# Substitutions in a nanobody designed against RelE

The target is the bacterial addiction module toxin RelE.

Target sequence: MNIIGLVVINLFIEQHPDVRSSLNVWIKATSKARWKNIIEIRQIYSHADAVGTCTVFNIKGNHYRLITKINYRTQTVSIEKVLTHAEYDKAKWKKGCDR

Starting nanobody, numbered sequentially along the chain: QWQLVESGGGLVQAGGSLRLSCTASGFVARLDAMGWYRQTAGNEREWVAFIYRSGSPIYADSVEGRFTISRDNAKNTVYLQMNSLKPEDTAVYYCAALTEYSGSLGFDKYWGQGTPVTVSS

A model of the two together, with the target as the first chain:
């Protein structure tokens, strides 16, 4: 799939260097994948969750969350945010998932 | 030849405000984000705030709620409004422009000359 917004991931890694390898694995897997729906995603990322228009991935166990929007027709994954567990629990990110 | 032209900065008392600006010109590549890093003596540069080409902002935890980044697309200029300044905000602030790589980690960074900000107690 085509990944858009990698600058979001790169800036997050500068503040959270420990997530680098896990996010790189996600980038490699996603770039090679041709997922048609969330069921196919869950074969590899079993805790992936659809929240409104967003798809949420667990990164490095439950330490981080990757918030994306996926267009299955165009095979495009857009990076919206990367969050720590604490930021995810505040739920501020959910507003961007209504559209 | 590309340029990042910075302005603003200076000396301010704690609790005060400053506004930085940065104008980009002469870039061949599309810029994916613009914003600021800052650097204190003996430390690496750390990013402070960025605004994506979409207009969405992102802030480091240490400045969220105090700093606001905005963009004037007509002038290709970004602004950093720094409110409630603390002595810990004392640094050289570097305007940066970023271009991302396709399908891989890493991005190219383009640096301004830096703008000193001093916050006295």
């Amino acid at each position: 799939m085509n990944i858009i917004g990698l600058v979001v991931i790169n800036l997050f890694i500068e503040q959270h260097p420990d997530v680098r390898s896990s996010l790189n694995v996600w980038i490699k897997a996603t770039s090679k994948a041709r997922w048609k729906n969330i069921i196919e995603i869950r074969q590899i990322y079993s805790h992936a969750d659809a929240v409104g228009t967003c798809t949420v991935f667990n990164i490095k166990g439950n330490h981080y969350r990757l918030i994306t929007k996926i267009n299955y027709r165009t095979q495009t994954v857009s990076i919206e945010k990367v969050l720590t567990h604490a930021e995810y629990d505040k739920a501020k990110w959910k507003k961007g998932c209504d559209r | 030849q590309w340029q990042l032209v910075e302005s603003g900065g200076g000396l301010v008392q704690a609790g005060g405000s400053l506004r930085l600006s940065c104008t980009a010109s002469g870039f061949v590549a599309r810029l994916d984000a613009m914003g600021w890093y800052r650097q204190t003596a003996g430390n690496e540069r750390e990013w402070v705030a960025f605004i994506y080409r979409s207009g969405s902002p992102i802030y480091a935890d240490s400045v969220e709620g105090r700093f606001t980044i905005s963009r004037d697309n007509a002038k290709n200029t970004v602004y950093l409004q720094m409110n409630s300044l603390k002595p810990e905000d004392t640094a050289v602030y570097y305007c940066a422009a970023l271009t991302e790589y396709s399908g891989s980690l890493g991005f190219d960074k383009y640096w301004g000359q830096g703008t000193p900000v001093t916050v006295s107690s």

Every structure and outcome here is predicted, and none is measured.

Step 1. The template, meaning the best design so far, is initially the starting nanobody. E100F replaces a CDR3 glutamate that hydrogen-bonds to the backbone of target G5, L6 and V7. Predicted association is strongly disfavored relative to the template, which is kept. No reliable bound arrangement emerges, probably because a phenyl ring cannot replace a carboxylate as a partner for backbone amides.

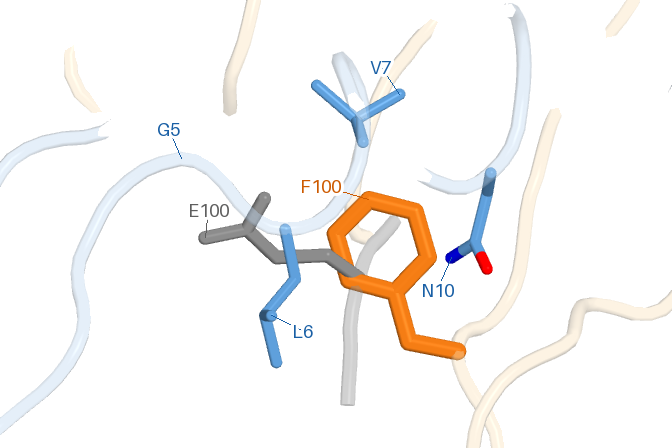
E100F beside target G5, L6, V7 and N10, with the old side chain in gray, the new one in orange and target residues in blue. Dashes in these pictures mark polar contacts in a single prediction; some don't hold up in repeat predictions, and the text doesn't count them.

Step 2. F50S changes a CDR2 phenylalanine that rests against target L11. Predicted binding is severely impaired, and F50 stays. The complex cannot be modelled with confidence, but a small, polar serine would plausibly leave the hydrophobic leucine uncovered.

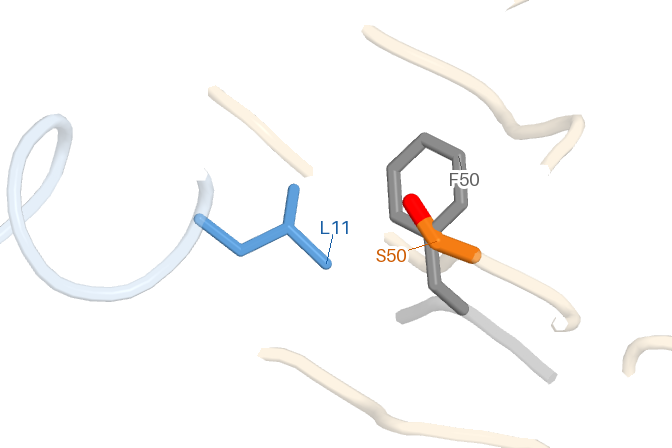
F50S beside target L11.

Step 3. S102R and S104T replace two CDR3 serines that only graze target L6. The computed effect on binding is an improvement, and both substitutions enter the template. R102 still just brushes L6, while T104 lies at the fringe of target L6, I27 and K28. These faint contacts do not explain the gain, and neither substitution can be credited alone.

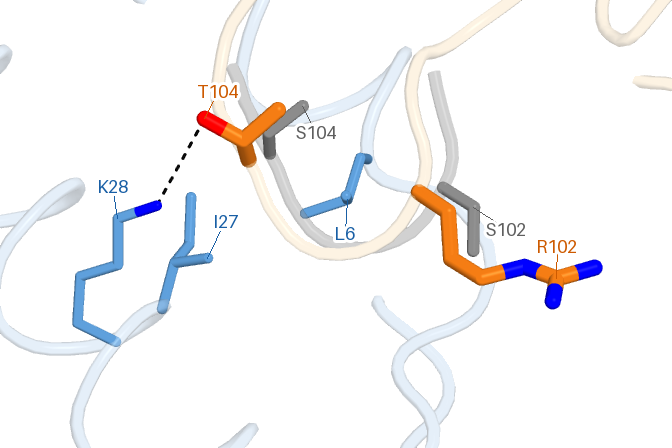
S102R and S104T with target L6, I27 and K28.

Step 4. K109R exchanges the CDR3 lysine that forms a salt bridge with target E14. It leaves the nanobody a weaker predicted binder, so K109 is retained. Arginine keeps the bridge, but binder F107 loses target L11, while binder A33 gains target V7 and binder E64 pairs with target K81. Since the charge is unchanged, the bulkier head group may be shifting the fit.

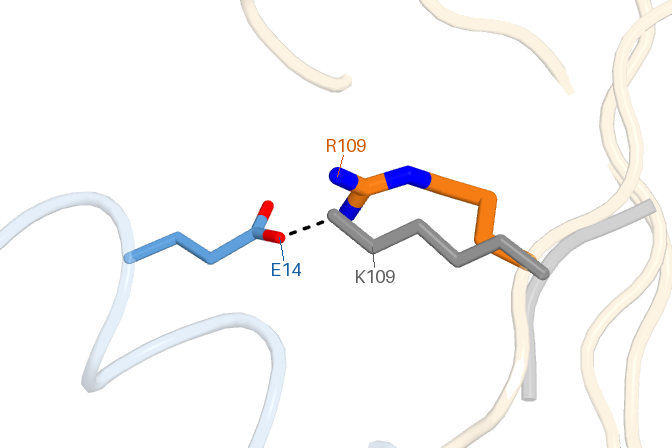
K109R beside target E14.

Step 5. Y52F alters a CDR2 tyrosine lying against target V7 and V8, and E100F replaces the glutamate bonded to the backbone of target G5 to V7. Predicted affinity decreases sharply, and the template stands. F52 retains only V7, and F100 meets target V7 and N10 without hydrogen bonds. Binder L105 also slips off target I13 and N24. Step 1 suggests that E100F could account for the loss, leaving the effect of Y52F unknown.

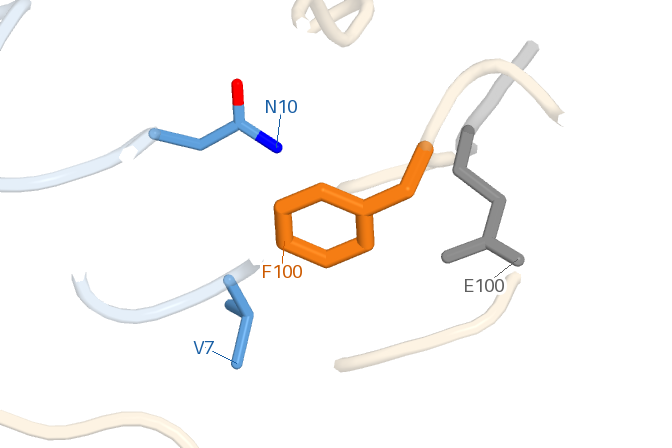
E100F with target V7 and N10, the old binder overlaid on the new pose.

Step 6. E100W changes the same backbone-binding glutamate, and Y101V its CDR3 neighbor, which scarcely reaches target L6. The calculations indicate that the pair strongly disfavors complex formation, and it is dropped. There is no trustworthy pose to inspect, although a second kind of aromatic ring at position 100 again suggests that bulk cannot stand in for the glutamate's hydrogen bonds.

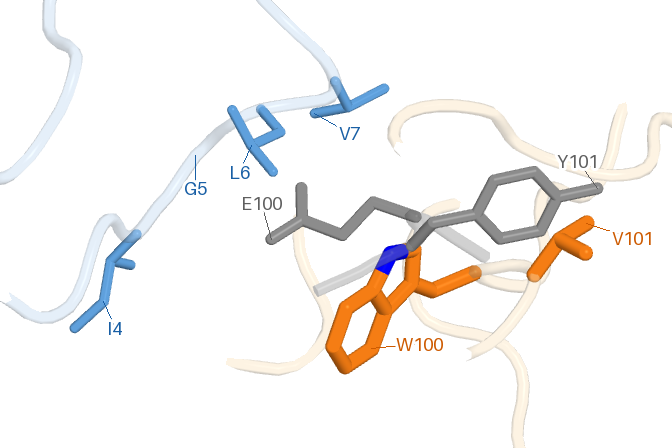
E100W and Y101V with target I4, G5, L6 and V7.

Step 7. Y101F removes only the hydroxyl from the tyrosine at the edge of target L6. Modelled association is disfavored relative to the template, so Y101 remains. F101 has the same marginal contact with L6, and the interface offers no clear explanation.

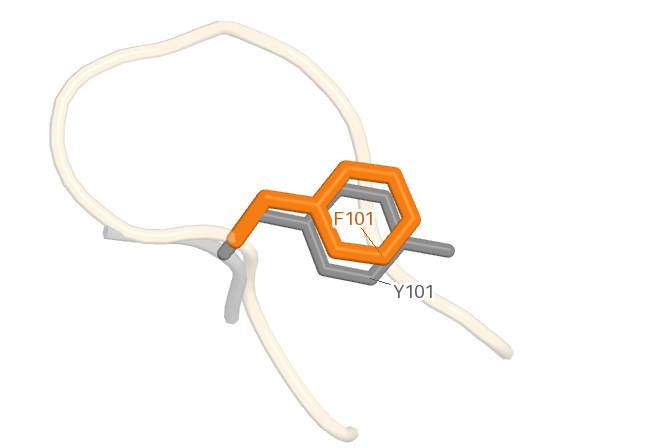
Y101F, with no target residue near enough to be drawn.

Step 8. L105H replaces a CDR3 leucine nestled among target I13, R20, N24 and I27, while K109R again changes the partner of target E14. Predicted binding is greatly impaired, and neither is kept. The nanobody finds no dependable placement. K109R alone costs less in step 4, which suggests that a flat, polar histidine is a poor match for the leucine's site.

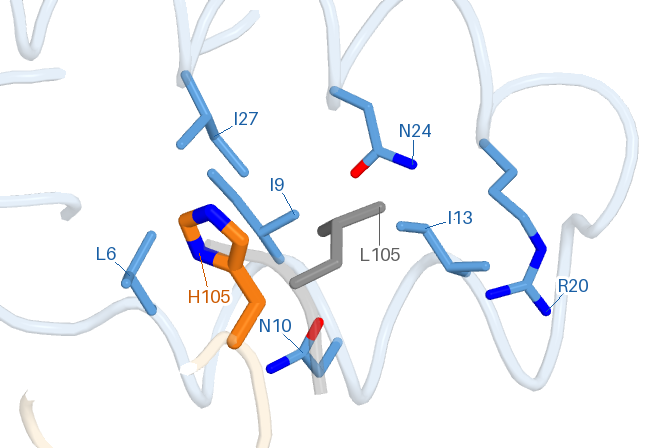
L105H among target residues including I13, R20, N24 and I27.

Step 9. G103N adds a side chain to a CDR3 glycine that lies just within reach of target L6, I27 and S31. The predicted effect is an improvement, and N103 joins the template. The asparagine hydrogen-bonds to the backbone of target M1 and I3 and rests against S31. Its amide, able both to donate and to accept hydrogen bonds, probably ties CDR3 to the target's N-terminal segment.

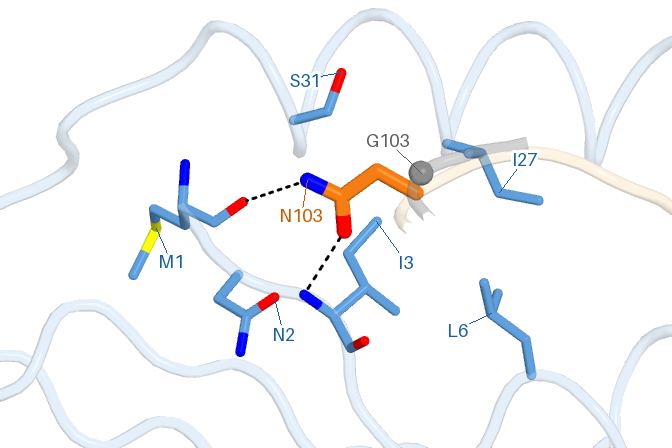
G103N with target M1, N2, I3, L6, I27 and S31.

Step 10. K109E reverses the charge of the lysine paired with target E14. The nanobody is expected to be a weaker binder, and the template is unchanged. E109 puts a negative charge close to E14, and binder F107 loses target V7. Repulsion in place of attraction is the likely cause, though step 4 shows that positive charge alone is not sufficient.

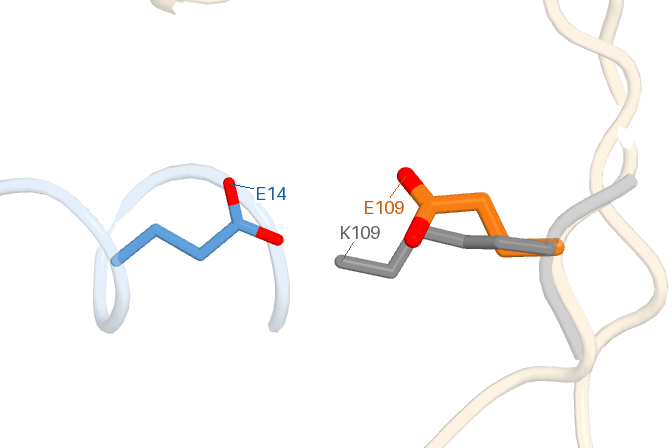
K109E beside target E14.

Step 11. L105N changes the leucine seated among target I13, R20, N24 and I27, and G106S changes the CDR3 glycine whose backbone hydrogen-bonds to target N10. Computed affinity decreases steeply, so both are discarded. N105 trades the leucine's packing for a hydrogen bond to N24, S106 makes no lasting contact, and binder F107 loses target L11. The lost packing, the lost backbone bond or both may be responsible.

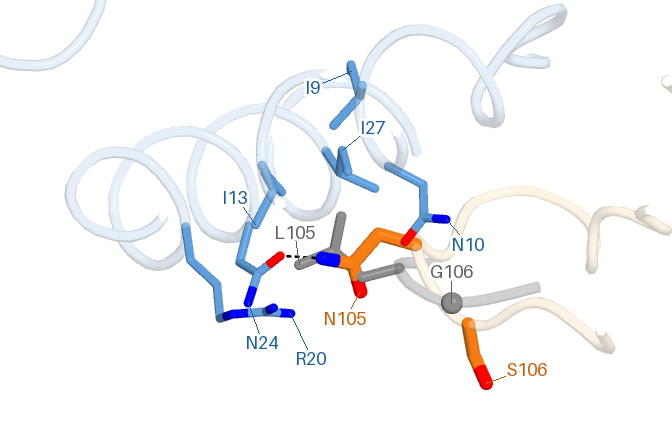
L105N and G106S with target I9, N10, I13, R20, N24 and I27.

Step 12. Y52L and F107V make two aromatic residues aliphatic. In the current template, Y52 lies against target G5, V7 and V8 and hydrogen-bonds to their backbone, while F107 in CDR3 covers target V7, N10 and L11. The calculations indicate that the pair favors complex formation, and both are carried forward. L52 keeps only V8 and V107 only N10. Binder W47 gains packing against target E14, and binder E100 loses its packing against V7. Smaller side chains may let the surfaces settle together, but the contacts do not establish this or show which substitution helps.

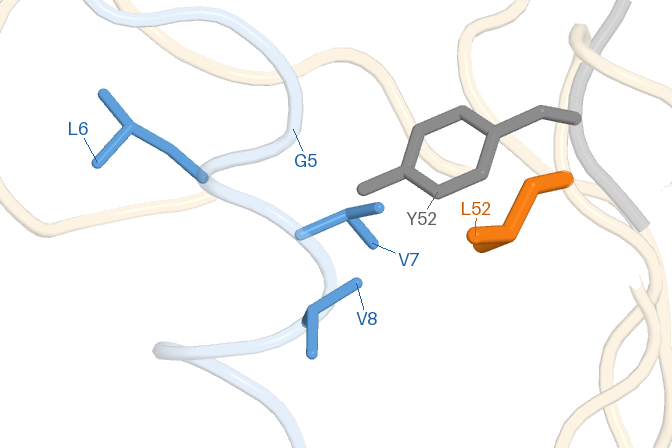
Y52L with target G5, L6, V7 and V8.

Step 13. F50W enlarges the ring that meets target L11. Predicted association is heavily disfavored, and the template keeps F50. W50 still contacts L11, and binder L52 gains target V7. However, binder A33 loses V7, and in the framework Y37 loses its packing against target E14 and W47 its hydrogen bond to the L11 backbone. The larger indole seems to push its neighbors out of place.

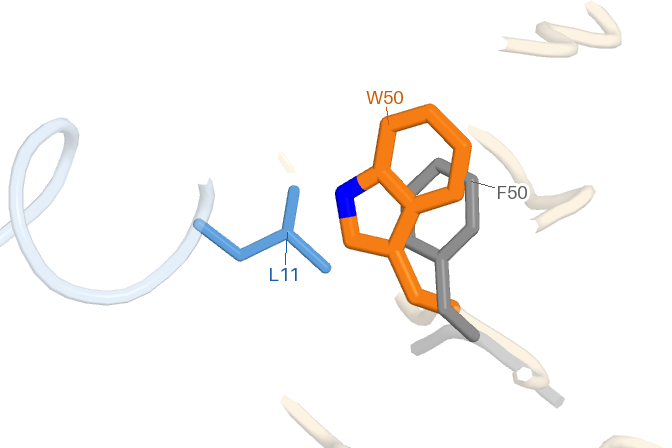
F50W beside target L11.

Step 14. A33F enlarges a CDR1 alanine touching target V7, and V107A trims the valine touching target N10. Modelled binding is impaired, and neither is adopted. F33 still meets V7, but A107 hardly reaches N10. Binder L52, I58 and L98 lose target V8, L11 and V7, respectively. Crowding at position 33, a gap at 107 or both could be to blame.

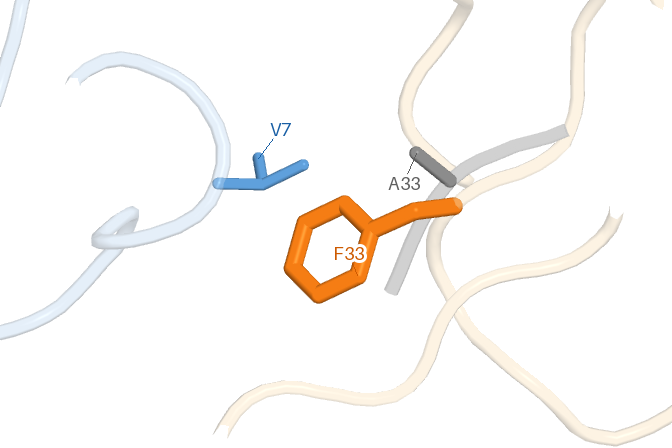
A33F beside target V7.

Step 15. L98K and E100R bring positive charges into CDR3, where L98 contacts target V7 and L11 and E100 binds the backbone of target L6 and V7. The predicted effect is a large reduction in binding, and the template stands. K98 keeps the packing and adds a hydrogen bond to target N10 and a salt bridge to target E14. R100 has no stable contact, and among other shifts binder G106 loses its bond to N10. Losing the glutamate probably outweighs the new interactions, although the lysine may carry its own cost.

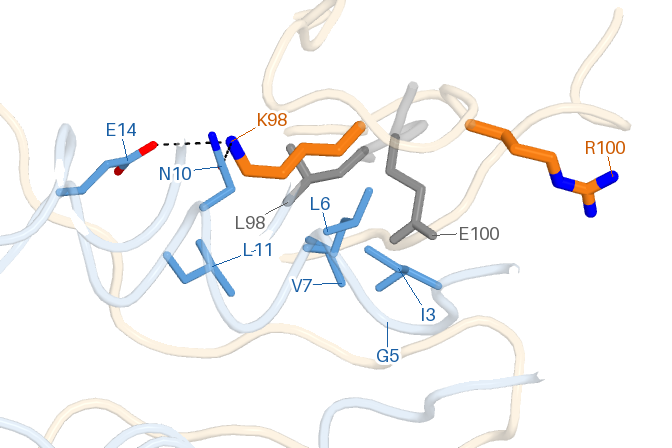
L98K and E100R with target residues including L6, V7, N10, L11 and E14.

Step 16. N103W replaces the asparagine that binds the backbone of target I3 and touches S31, and L105P replaces the leucine amid target I13, R20, N24 and I27. The pair gives a weaker predicted binder and is set aside. W103 finds no consistent partner, and P105 reaches only I27. Binder V107 gains target L6 and V7, but binder G106 loses its bond to target N10, perhaps because proline reshapes the adjoining backbone.

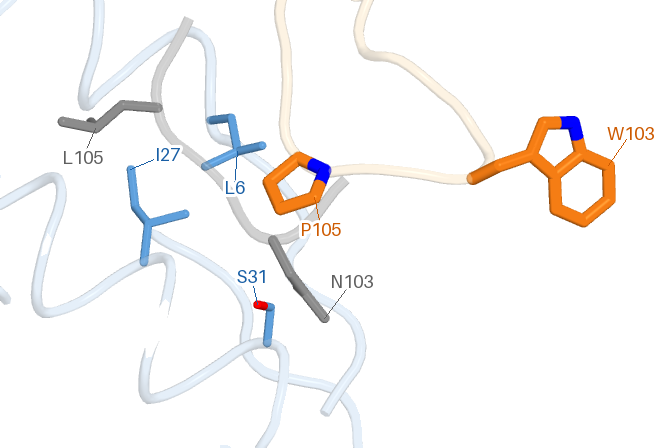
N103W and L105P with target L6, I27 and S31, the old binder overlaid on the new pose.

Step 17. D32F changes a CDR1 aspartate that skims target V7, and F50Y adds a hydroxyl to the ring against target L11. Predicted affinity decreases greatly, and both are rejected. F32 now packs against V7 and Y50 still meets L11, but binder I58 loses L11. A hydroxyl in this hydrophobic patch may be costly, in keeping with the other results at position 50, though D32F cannot be ruled out.

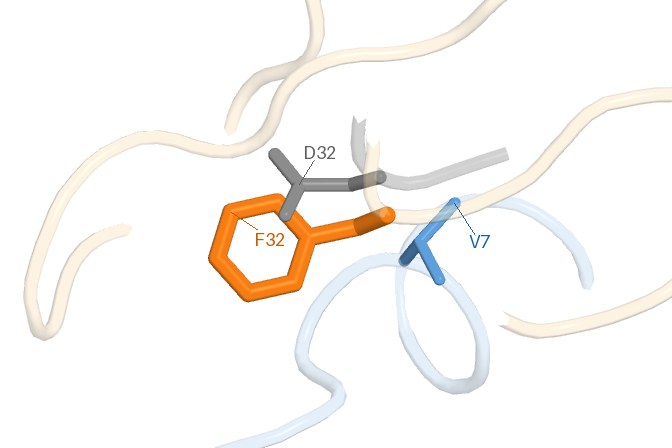
D32F beside target V7.

Step 18. Y101W and R102L alter CDR3 residues in glancing contact with target L6 and N2, respectively. The calculations indicate that the pair is roughly neutral toward complex formation, so the template is retained. Both new side chains remain peripheral, which may explain the tolerance, although binder I58 loses target L11.

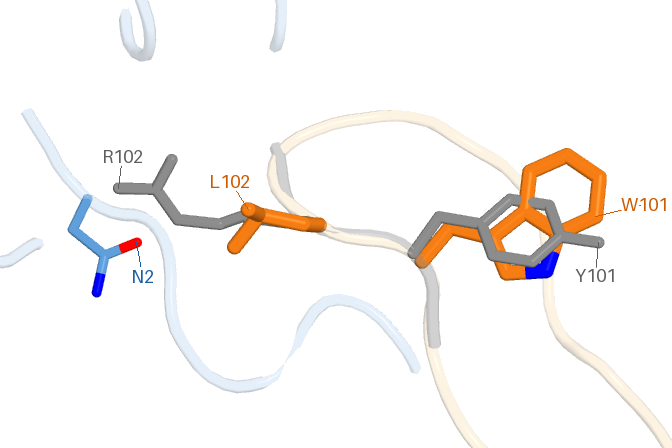
Y101W and R102L with target N2.

Step 19. E100Q neutralizes the glutamate bonded to the backbone of target L6 and V7, and N103H replaces the asparagine bonded to the backbone of target I3. Predicted association is disfavored relative to the template, which is kept. Q100 retains the V7 bond and adds one to target N10, but loses the L6 bond. H103 touches target N2 and hydrogen-bonds to target S31 instead of I3. Each gives up a bond to the target backbone, and either loss could underlie the decline.

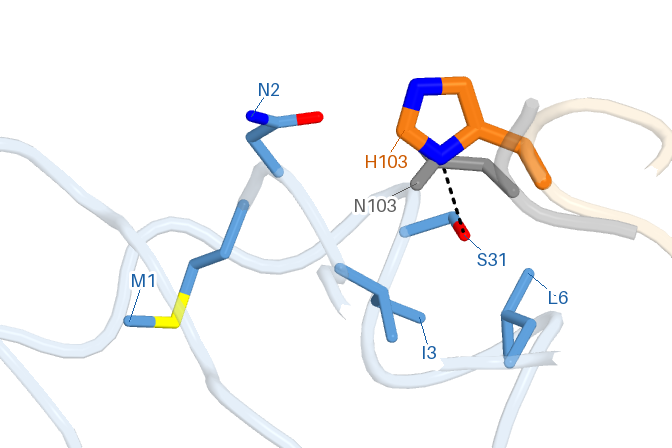
N103H with target M1, N2, I3, L6 and S31.

The best design overall is the template established in step 12, carrying Y52L, S102R, G103N, S104T and F107V. It is predicted to bind far better than the starting nanobody, and its interface is modelled with confidence.

Final sequence: QWQLVESGGGLVQAGGSLRLSCTASGFVARLDAMGWYRQTAGNEREWVAFILRSGSPIYADSVEGRFTISRDNAKNTVYLQMNSLKPEDTAVYYCAALTEYRNTLGVDKYWGQGTPVTVSS

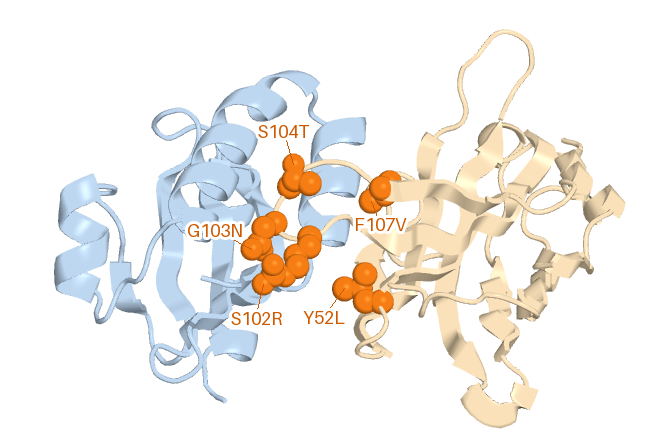
The whole final complex, with the target in pale blue, the binder in pale orange and the side chains that differ from the start as orange spheres.

The predictions favor a binder that covers the target helix around V7, V8 and L11 with closely fitted hydrophobic side chains. Binder A33, F50, L52, I58 and L98 supply this surface, supported by framework Y37 and W47 around target L11, E14 and Q15. Phenylalanine is the best residue tried at position 50, whereas leucine at 52 and valine at 107 are favored as a pair over the original aromatics. More contacts do not necessarily mean better predicted binding.

In CDR3, the predictions favor glutamate at 100 and asparagine at 103 to hydrogen-bond to the target backbone, leucine at 105 to fill the site around target I13 and I27, glycine at 106 for its backbone bond to target N10, and lysine at 109 opposite target E14. The evidence at 105 and 106 comes only from paired substitutions, as does the benefit of R102 and T104. The predictions argue against replacing binder E100, shrinking or enlarging F50, putting a polar residue or proline at 105, using phenylalanine at 101, and placing either arginine or glutamate at 109.